# Fitting a nanobody to an isoleucine patch with a charged rim

A greasy patch bordered by charges asks a binder to cover hydrocarbon while accommodating polar neighbors. The target here, a DUF3606 domain-containing protein from Flavobacteriaceae, presents such a site: helical isoleucines flanked by acids, arginines, a histidine and tyrosines. All structures and binding effects described below were computed, not measured.

Target sequence: MDKNIKSKPSYNQDVLKIIKERHGYSYDYIRKSIRGDRVGIICDIIKSEYNRLNNEYKKLLENQTNRLKNEKNKP

Starting nanobody: EVQLVESGGGLVQPGRSLTLSCAASGFAVSEYIMGWYRQAPGKQRELVAAIHDDKADYADSVKGRFTISRDNAKNSIYLQMNSLRPEDTALYYCAIIRDESRGSDDPENNVYWGQGTQVTVSS

Backbone model:
Amino acid sequence: MDKNIKSKPSYNQDVLKIIKERHGYSYDYIRKSIRGDRVGIICDIIKSEYNRLNNEYKKLLENQTNRLKNEKNKP
Amino acid sequence: EVQLVESGGGLVQPGRSLTLSCAASGFAVSEYIMGWYRQAPGKQRELVAAIHDDKADYADSVKGRFTISRDNAKNSIYLQMNSLRPEDTALYYCAIIRDESRGSDDPENNVYWGQGTQVTVSS
Repeated sequence: MDKNIKSKPSYNQDVLKIIKERHGYSYDYIRKSIRGDRVGIICDIIKSEYNRLNNEYKKLLENQTNRLKNEKNKP
Repeated sequence: EVQLVESGGGLVQPGRSLTLSCAASGFAVSEYIMGWYRQAPGKQRELVAAIHDDKADYADSVKGRFTISRDNAKNSIYLQMNSLRPEDTALYYCAIIRDESRGSDDPENNVYWGQGTQVTVSS
């Protein structure tokens, strides 16, 4: 029944990889920082970086999606 | 070669201010999480401030009194310390903050720090 009142967390894997490569933290630590399950100076900074990079990623994806919609609608 | 050179420490009275500087070479300070640690006699080293991507954060004990900043052109970071208290007495270290690629999730697993600069707050 319950498909779960909330879906499982979904993370941008490309952004996670960038953050891990730059700073060396485990994926578990990075995910906990994004969720707010850990508090602290480094966690706050990592969460901020993830949100910024993920927003840039979403903008790029939106631009590509709009381009594909325009191709689909061409006469 | 990576180097971090701290300066600006000294002996000051409670309530006064100091600015610590850290000149970096061998890397760009904008590439990494940079921070200030301190270690008081007989105490463990603690992270007091860090900065990356113009986001800064602080330990609760210094929030509102200390400000970390970065100057990419001078490849330096700074710690402005206001309203100094005797408990701020410590050796202050500039650090590049990284972790090992795997293993425990230790957010304070530093790769490099300098020699430190002493701050003493006493009447």

In the starting model, binder I33, L47 and I97 together covered target I41, I42 and I45, while the binder's CDR3 loop ran past target H23 and Y25. Each step mutated the parent sequence, meaning the best binder so far. Numbering is sequential along each chain, not an antibody scheme.

## Step 1. H52N/D53W/D57F

In CDR2, H52 hydrogen-bonded to target R22 and touched target H23 and I45, D53 formed a salt bridge with target R52, and D57 lay against target I41 and D44. With H52N/D53W/D57F, predicted binding weakened. No reliable pose emerged. Losing the salt bridge or adding two large rings may have hurt, but the effects could not be separated.

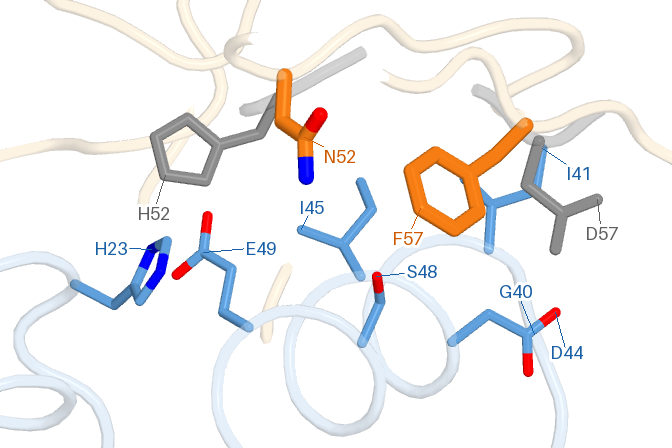
D57F and H52N near target H23, I41, D44 and I45, with old side chains gray, new ones orange and target residues blue. Dashes in these pictures mark polar contacts in a single prediction; the text follows the consensus of the predictions, so the two can differ.

## Step 2. E100Y

E100, in CDR3, only grazed target G24. With E100Y introduced, the computed affinity held steady, and the parent sequence was retained. The pose shifted and the tyrosine found no lasting partner, suggesting that this side chain contributed little.

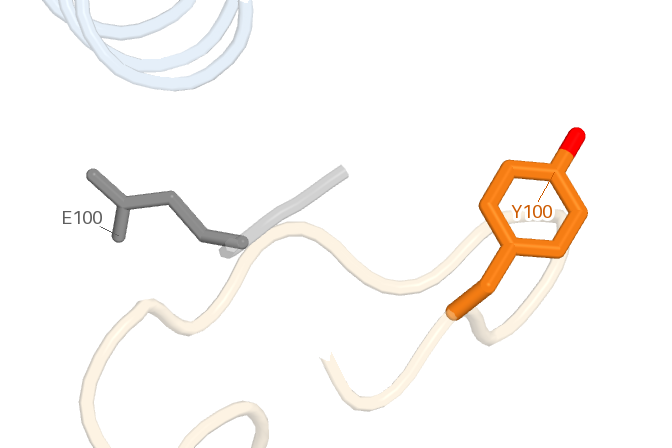
E100Y, with the old binder laid onto the new pose and no target residue close enough to draw.

## Step 3. H52A/I97W/R102N

Binder H52 contacted target R22, H23 and I45; in CDR3, I97 rested on target I42 and R102 brushed target G24. With H52A/I97W/R102N in place, modeled binding was weaker than for the parent sequence. The binder could not be placed with confidence. Alanine may have left a gap, or tryptophan may have crowded the isoleucine patch.

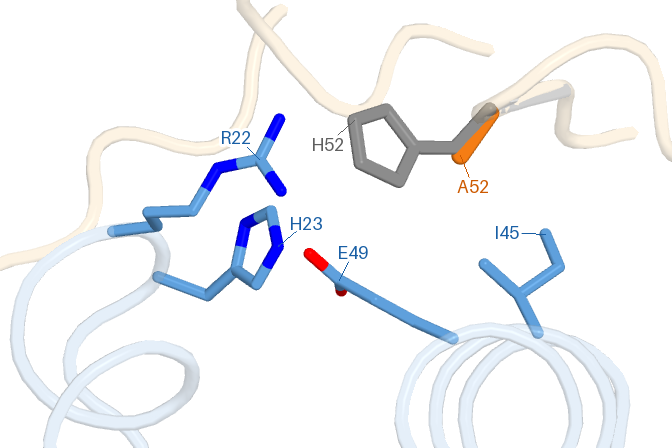
H52A beside target R22, H23, I45 and E49.

## Step 4. S101W

S101 of CDR3 made glancing contact with target K20 and G24. Introducing S101W lowered the predicted affinity. The complex was poorly defined, but a plausible reading is that the loop could not house an indole in place of a small hydroxyl side chain.

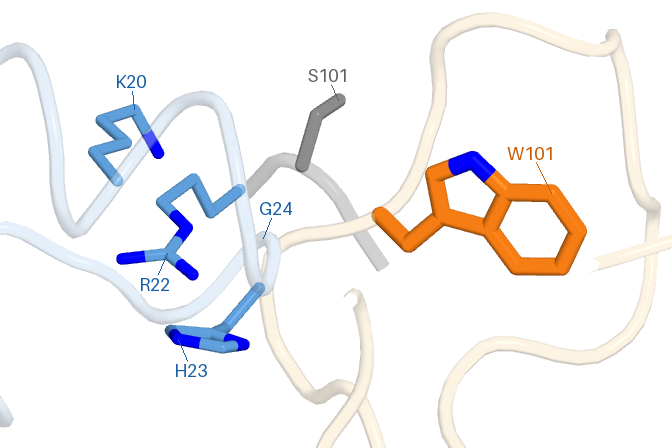
S101W near target K20, R22, H23 and G24.

## Step 5. Y58P

Y58, in CDR2, barely reached target I41. Against the parent sequence, Y58P was predicted to lose on binding, and it gave no dependable pose. Proline removes a backbone hydrogen-bond donor and restricts the chain, so the cost may have arisen in the binder's own structure.

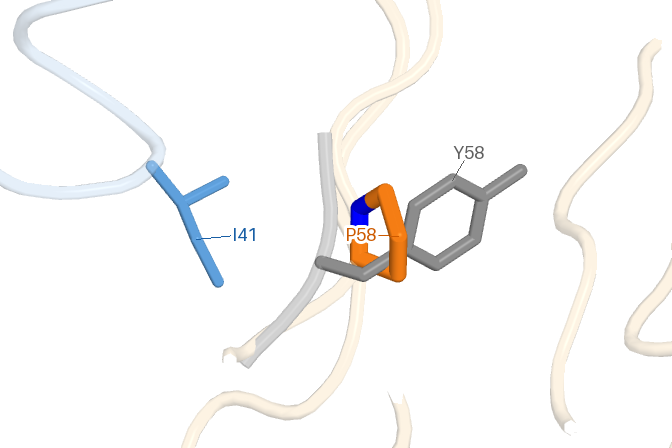
Y58P next to target I41.

## Step 6. D57A/E100Y/D106Q

Binder D57 lay on target I41, close to the like charge of target D44. In CDR3, E100 and D106 skimmed target G24 and Y25, respectively. When modeled, D57A/E100Y/D106Q appeared to enhance binding, and it became the parent sequence.

A57 sat against target I41 and I45, while Y100 and Q106 made no steady contact. Removing a carboxylate from beside both hydrocarbon and another acid is the likeliest explanation. However, D57A was never tested alone, and shedding three negative charges may also have mattered.

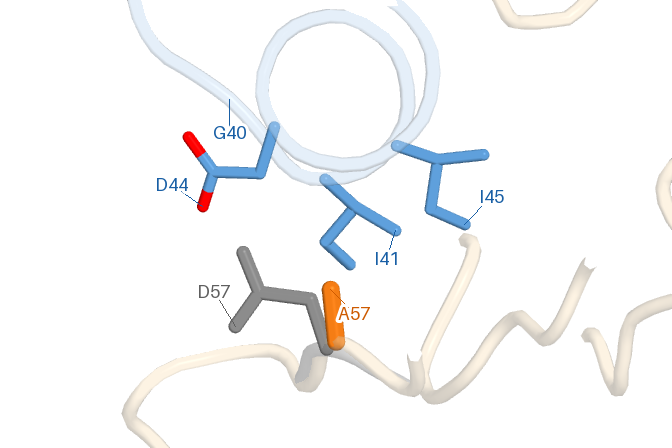
D57A among target G40, I41, D44 and I45.

## Step 7. A57I/I97W/G103L

Binder A57 and I97 covered the target's isoleucines, and G103 of CDR3 lightly touched target G24 and S26. With A57I/I97W/G103L, predicted binding weakened sharply. No credible pose remained. All three mutations added bulk, so crowding is plausible, though none could be singled out.

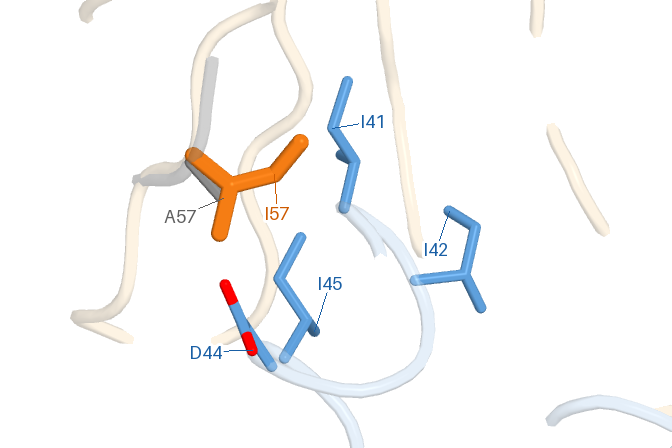
A57I near target I41, I42, D44 and I45.

## Step 8. H52L

In the parent sequence, H52 lay against target H23, I45 and E49, now hydrogen-bonding to the last. With H52L introduced, the computed affinity rose, and the mutation was carried forward.

Leucine kept the same neighbors without the hydrogen bond, and S30 and E31 of CDR1 gained backbone hydrogen bonds to target R22. A well-fitted nonpolar side chain apparently served better here than the polar imidazole.

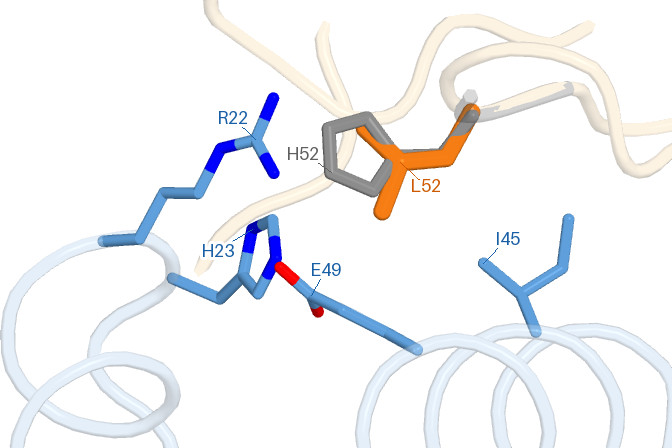
H52L beside target R22, H23, I45 and E49.

## Step 9. L52D/D99Y/R102Q

Binder L52 contacted target H23, I45 and E49. In CDR3, D99 shared a backbone hydrogen bond with target H23 and leaned on target G24 and Y25, while R102 sat near the like charge of target K20. With L52D/D99Y/R102Q in place, modeled binding was far weaker than for the parent sequence, with no trustworthy pose. An acid between target I45 and E49 is a reasonable suspect, although it was not isolated.

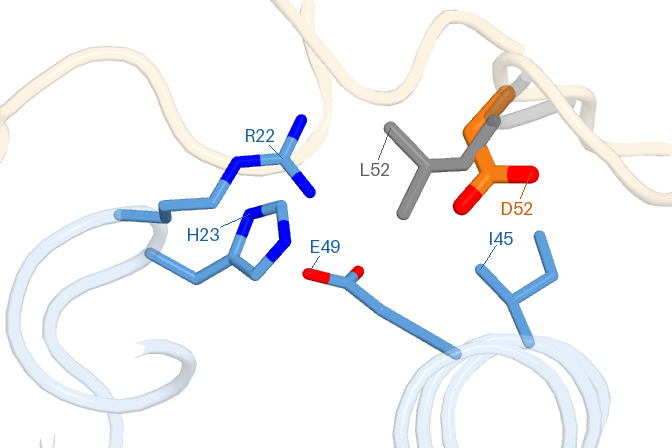
L52D near target R22, H23, I45 and E49.

## Step 10. S30R/L52D/P107S

Binder S30 made a backbone hydrogen bond to target R22, L52 lay against target H23, I45 and E49, and P107 of CDR3 rested on target Y25. Introducing S30R/L52D/P107S greatly lowered the predicted affinity and left the pose unresolved. The recurrence of L52D strengthened the case against that acid, but an arginine near target R22 or a loosened CDR3 could have contributed.

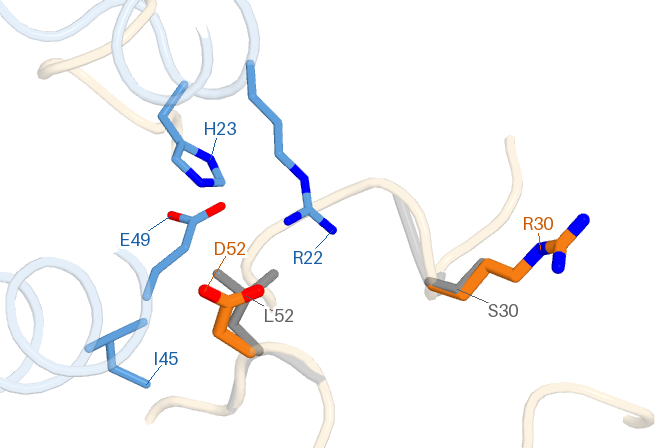
L52D and S30R with target R22, H23, I45 and E49.

## Step 11. Y32W

Y32, in CDR1, only brushed target R22. Against the parent sequence, Y32W was predicted to lose heavily on binding. Tryptophan touched that arginine just as lightly, but binder E31 lost its backbone hydrogen bond to it, and binder K55 lost contact with target I45. The larger ring probably acted indirectly, by disturbing the surrounding loops.

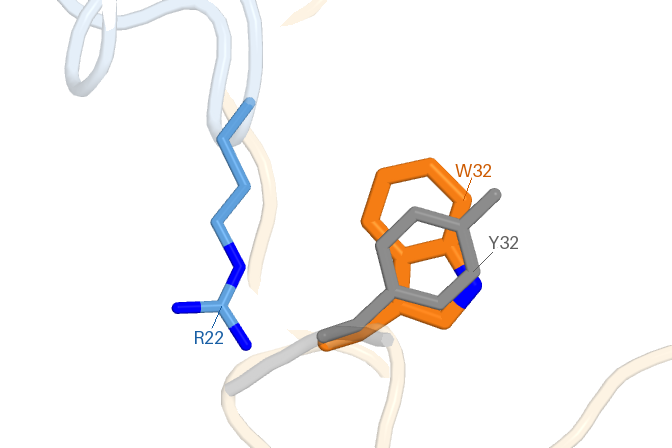
Y32W next to target R22.

## Step 12. L52I

Binder L52, set against target H23, I45 and E49, was exchanged for its isomer. When modeled, L52I appeared to impair binding severely, and no reliable pose was found. Isoleucine matches leucine in size and greasiness but branches closer to the backbone, which suggests that this position depended on shape as well as hydrophobicity.

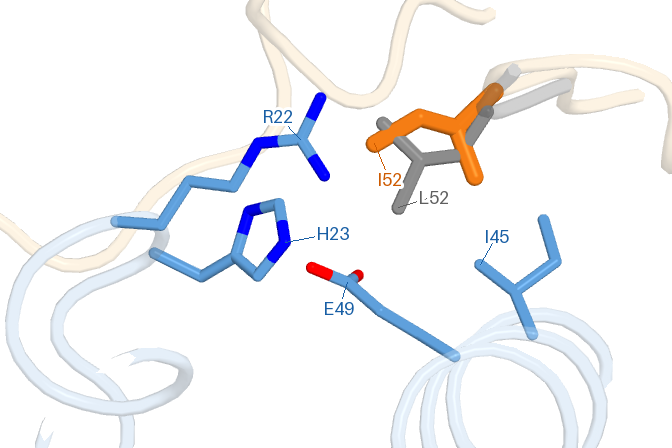
L52I beside target R22, H23, I45 and E49.

## Step 13. A50G

A50 of CDR2 lay just within reach of target I41 and I45. With A50G, predicted binding weakened. Glycine kept the same marginal contacts, so these did not explain the loss. The methyl group may have filled space or steadied the binder's strand.

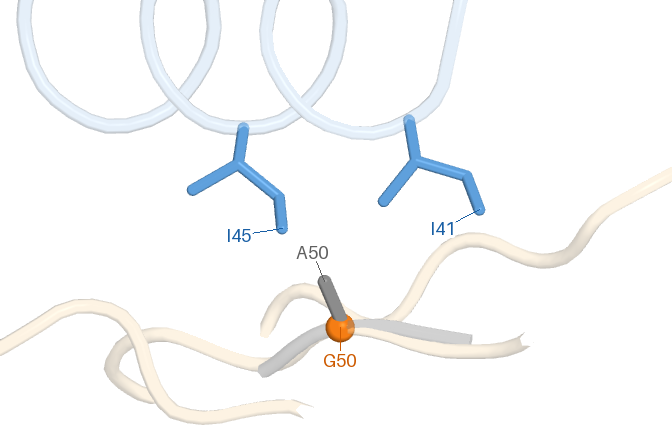
A50G near target I41 and I45.

## Step 14. A50Y/A57Y/R98T

Binder A50 grazed target I41 and I45, A57 sat against both, and R98 of CDR3 leaned on target H23. With A50Y/A57Y/R98T introduced, the computed affinity fell steeply, and the binder's placement became uncertain. Two phenol rings may have overfilled spaces suited to methyl groups, and threonine may have been too short to replace arginine.

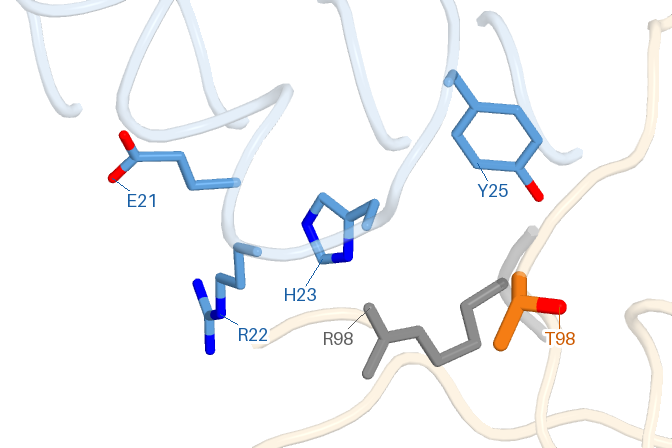
R98T with target E21, R22, H23 and Y25.

## Step 15. R98D

Here binder R98, the neighbor of target H23, was changed alone. With R98D in place, modeled binding was far weaker than for the parent sequence. No convincing pose resulted. Aspartate both shortens the side chain and reverses its charge, so lost reach, electrostatics or both could be responsible.

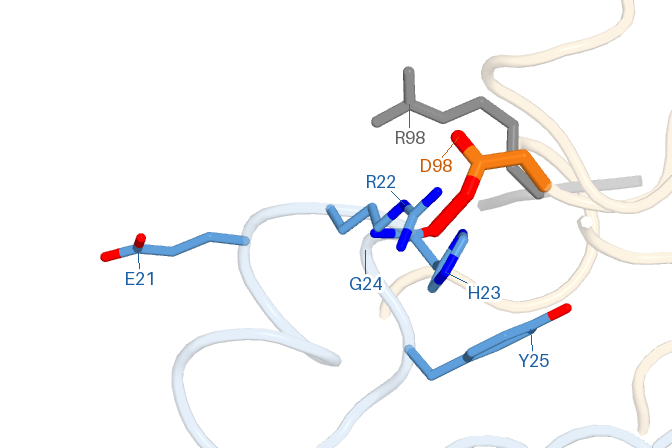
R98D near target E21, R22, H23 and Y25.

## Step 16. E31Y/I33W/A57Y

In CDR1, E31 made a backbone hydrogen bond to target R22 and I33 touched target H23 and I45; binder A57 met target I41 and I45. Introducing E31Y/I33W/A57Y greatly lowered the predicted affinity, leaving no well-defined complex. Aromatic rings at binder positions 33 and 57 may have held the surfaces apart, though individual effects remained unknown.

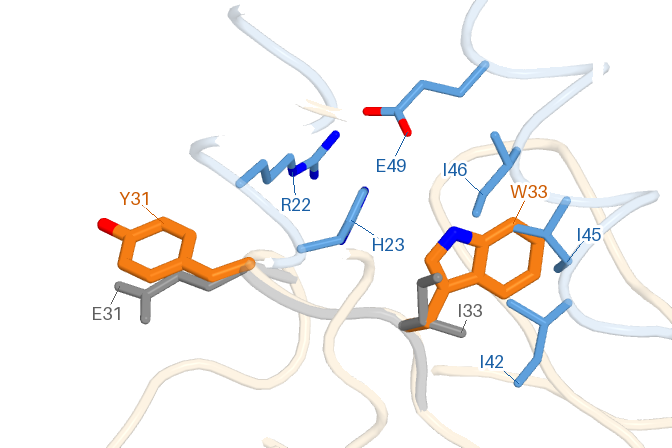
I33W and E31Y with target R22, H23, I42 and I45.

## Step 17. D53Y/A57L/Y58I

Binder D53 formed salt bridges with target R22 and R52, despite lying near target E49. Binder A57 rested on target I41 and I45, and Y58 skimmed the former. Against the parent sequence, D53Y/A57L/Y58I was predicted to lose on binding.

Y53 lay against target R52, L57 met target I41 and D44, and I58 remained peripheral. Binder S30 lost its bond to target R22, and binder K55 its contact with target I45. The new packing probably failed to repay these losses and the missing salt bridges.

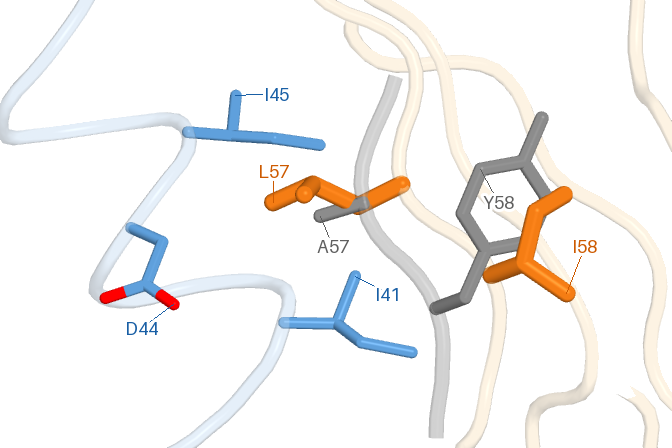
A57L and Y58I beside target I41, D44 and I45.

## Step 18. D99G

Binder D99 was hydrogen-bonded, backbone to backbone, with target H23 and lay against target G24 and Y25. When modeled, D99G appeared to enhance binding, and it entered the parent sequence.

Glycine kept the backbone bond but gave up the packing. Binder N109 gained a hydrogen bond to target Y25, while binder S30 and E31 lost theirs to target R22. The aspartate side chain was apparently dispensable, and its removal may have let CDR3 settle more comfortably.

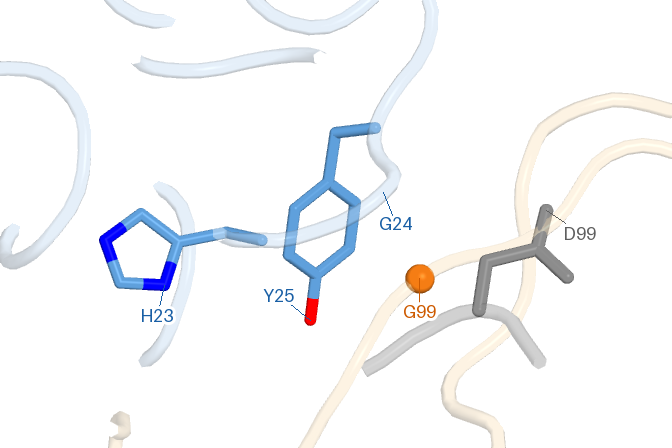
D99G alongside target H23, G24 and Y25.

## Step 19. A56F

A56, in CDR2, scarcely touched target I45. With A56F, predicted binding weakened sharply. Phenylalanine made the same faint contact, and binder D53 regained a salt bridge with target R22, so the contacts did not account for the result.

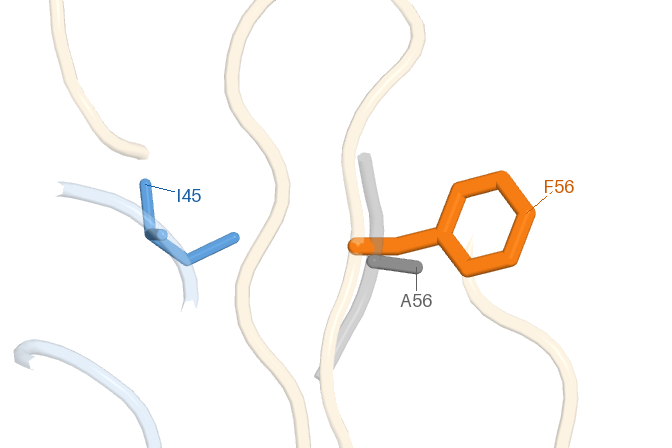
A56F next to target I45.

## What this target wants from a binder

The best design was that of step 18, carrying H52L/D57A/D99G/E100Y/D106Q. Its predicted binding was far better than that of the starting nanobody, and its interface was modeled with moderate confidence.

Final sequence: EVQLVESGGGLVQPGRSLTLSCAASGFAVSEYIMGWYRQAPGKQRELVAAILDDKAAYADSVKGRFTISRDNAKNSIYLQMNSLRPEDTALYYCAIIRGYSRGSDQPENNVYWGQGTQVTVSS

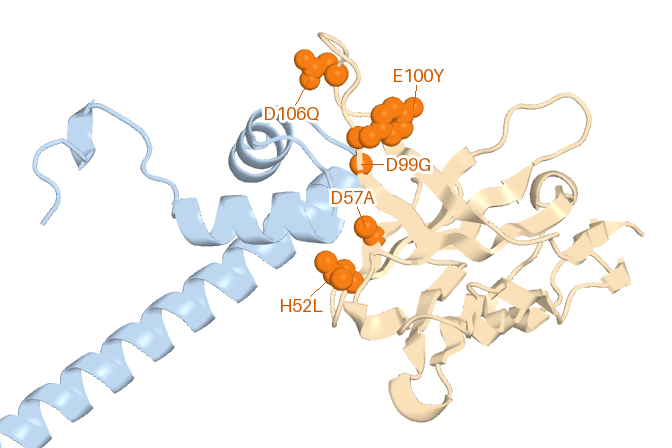
The final complex, with the target pale blue, the binder pale orange and side chains that differ from the start as orange spheres.

The predictions favored a closely fitted aliphatic surface over target I41, I42 and I45, supplied by binder I33, L47, L52, A57 and I97. Leucine did best at binder position 52, and alanine was preferred at 50 and 56. Alanine also seemed to suit 57, although that position was only ever changed alongside others.

Around this core, the favored model set binder R98 against target H23, with a glycine at 99 bonding to that histidine's backbone. Binder D53 paired with target R52, binder Q106 and N109 hydrogen-bonded to target R38 and Y25, respectively, and binder K55 and P107 added packing at the rim.

The predictions argued against isoleucine at binder position 52, aspartate at 98, proline at 58, glycine at 50 and added aromatic bulk at 32, 56 or 101, even though several of these sites hardly touched the target. Less directly, combined mutations counted against acids at 52 or 57 and large rings at 33, 50, 57 or 97.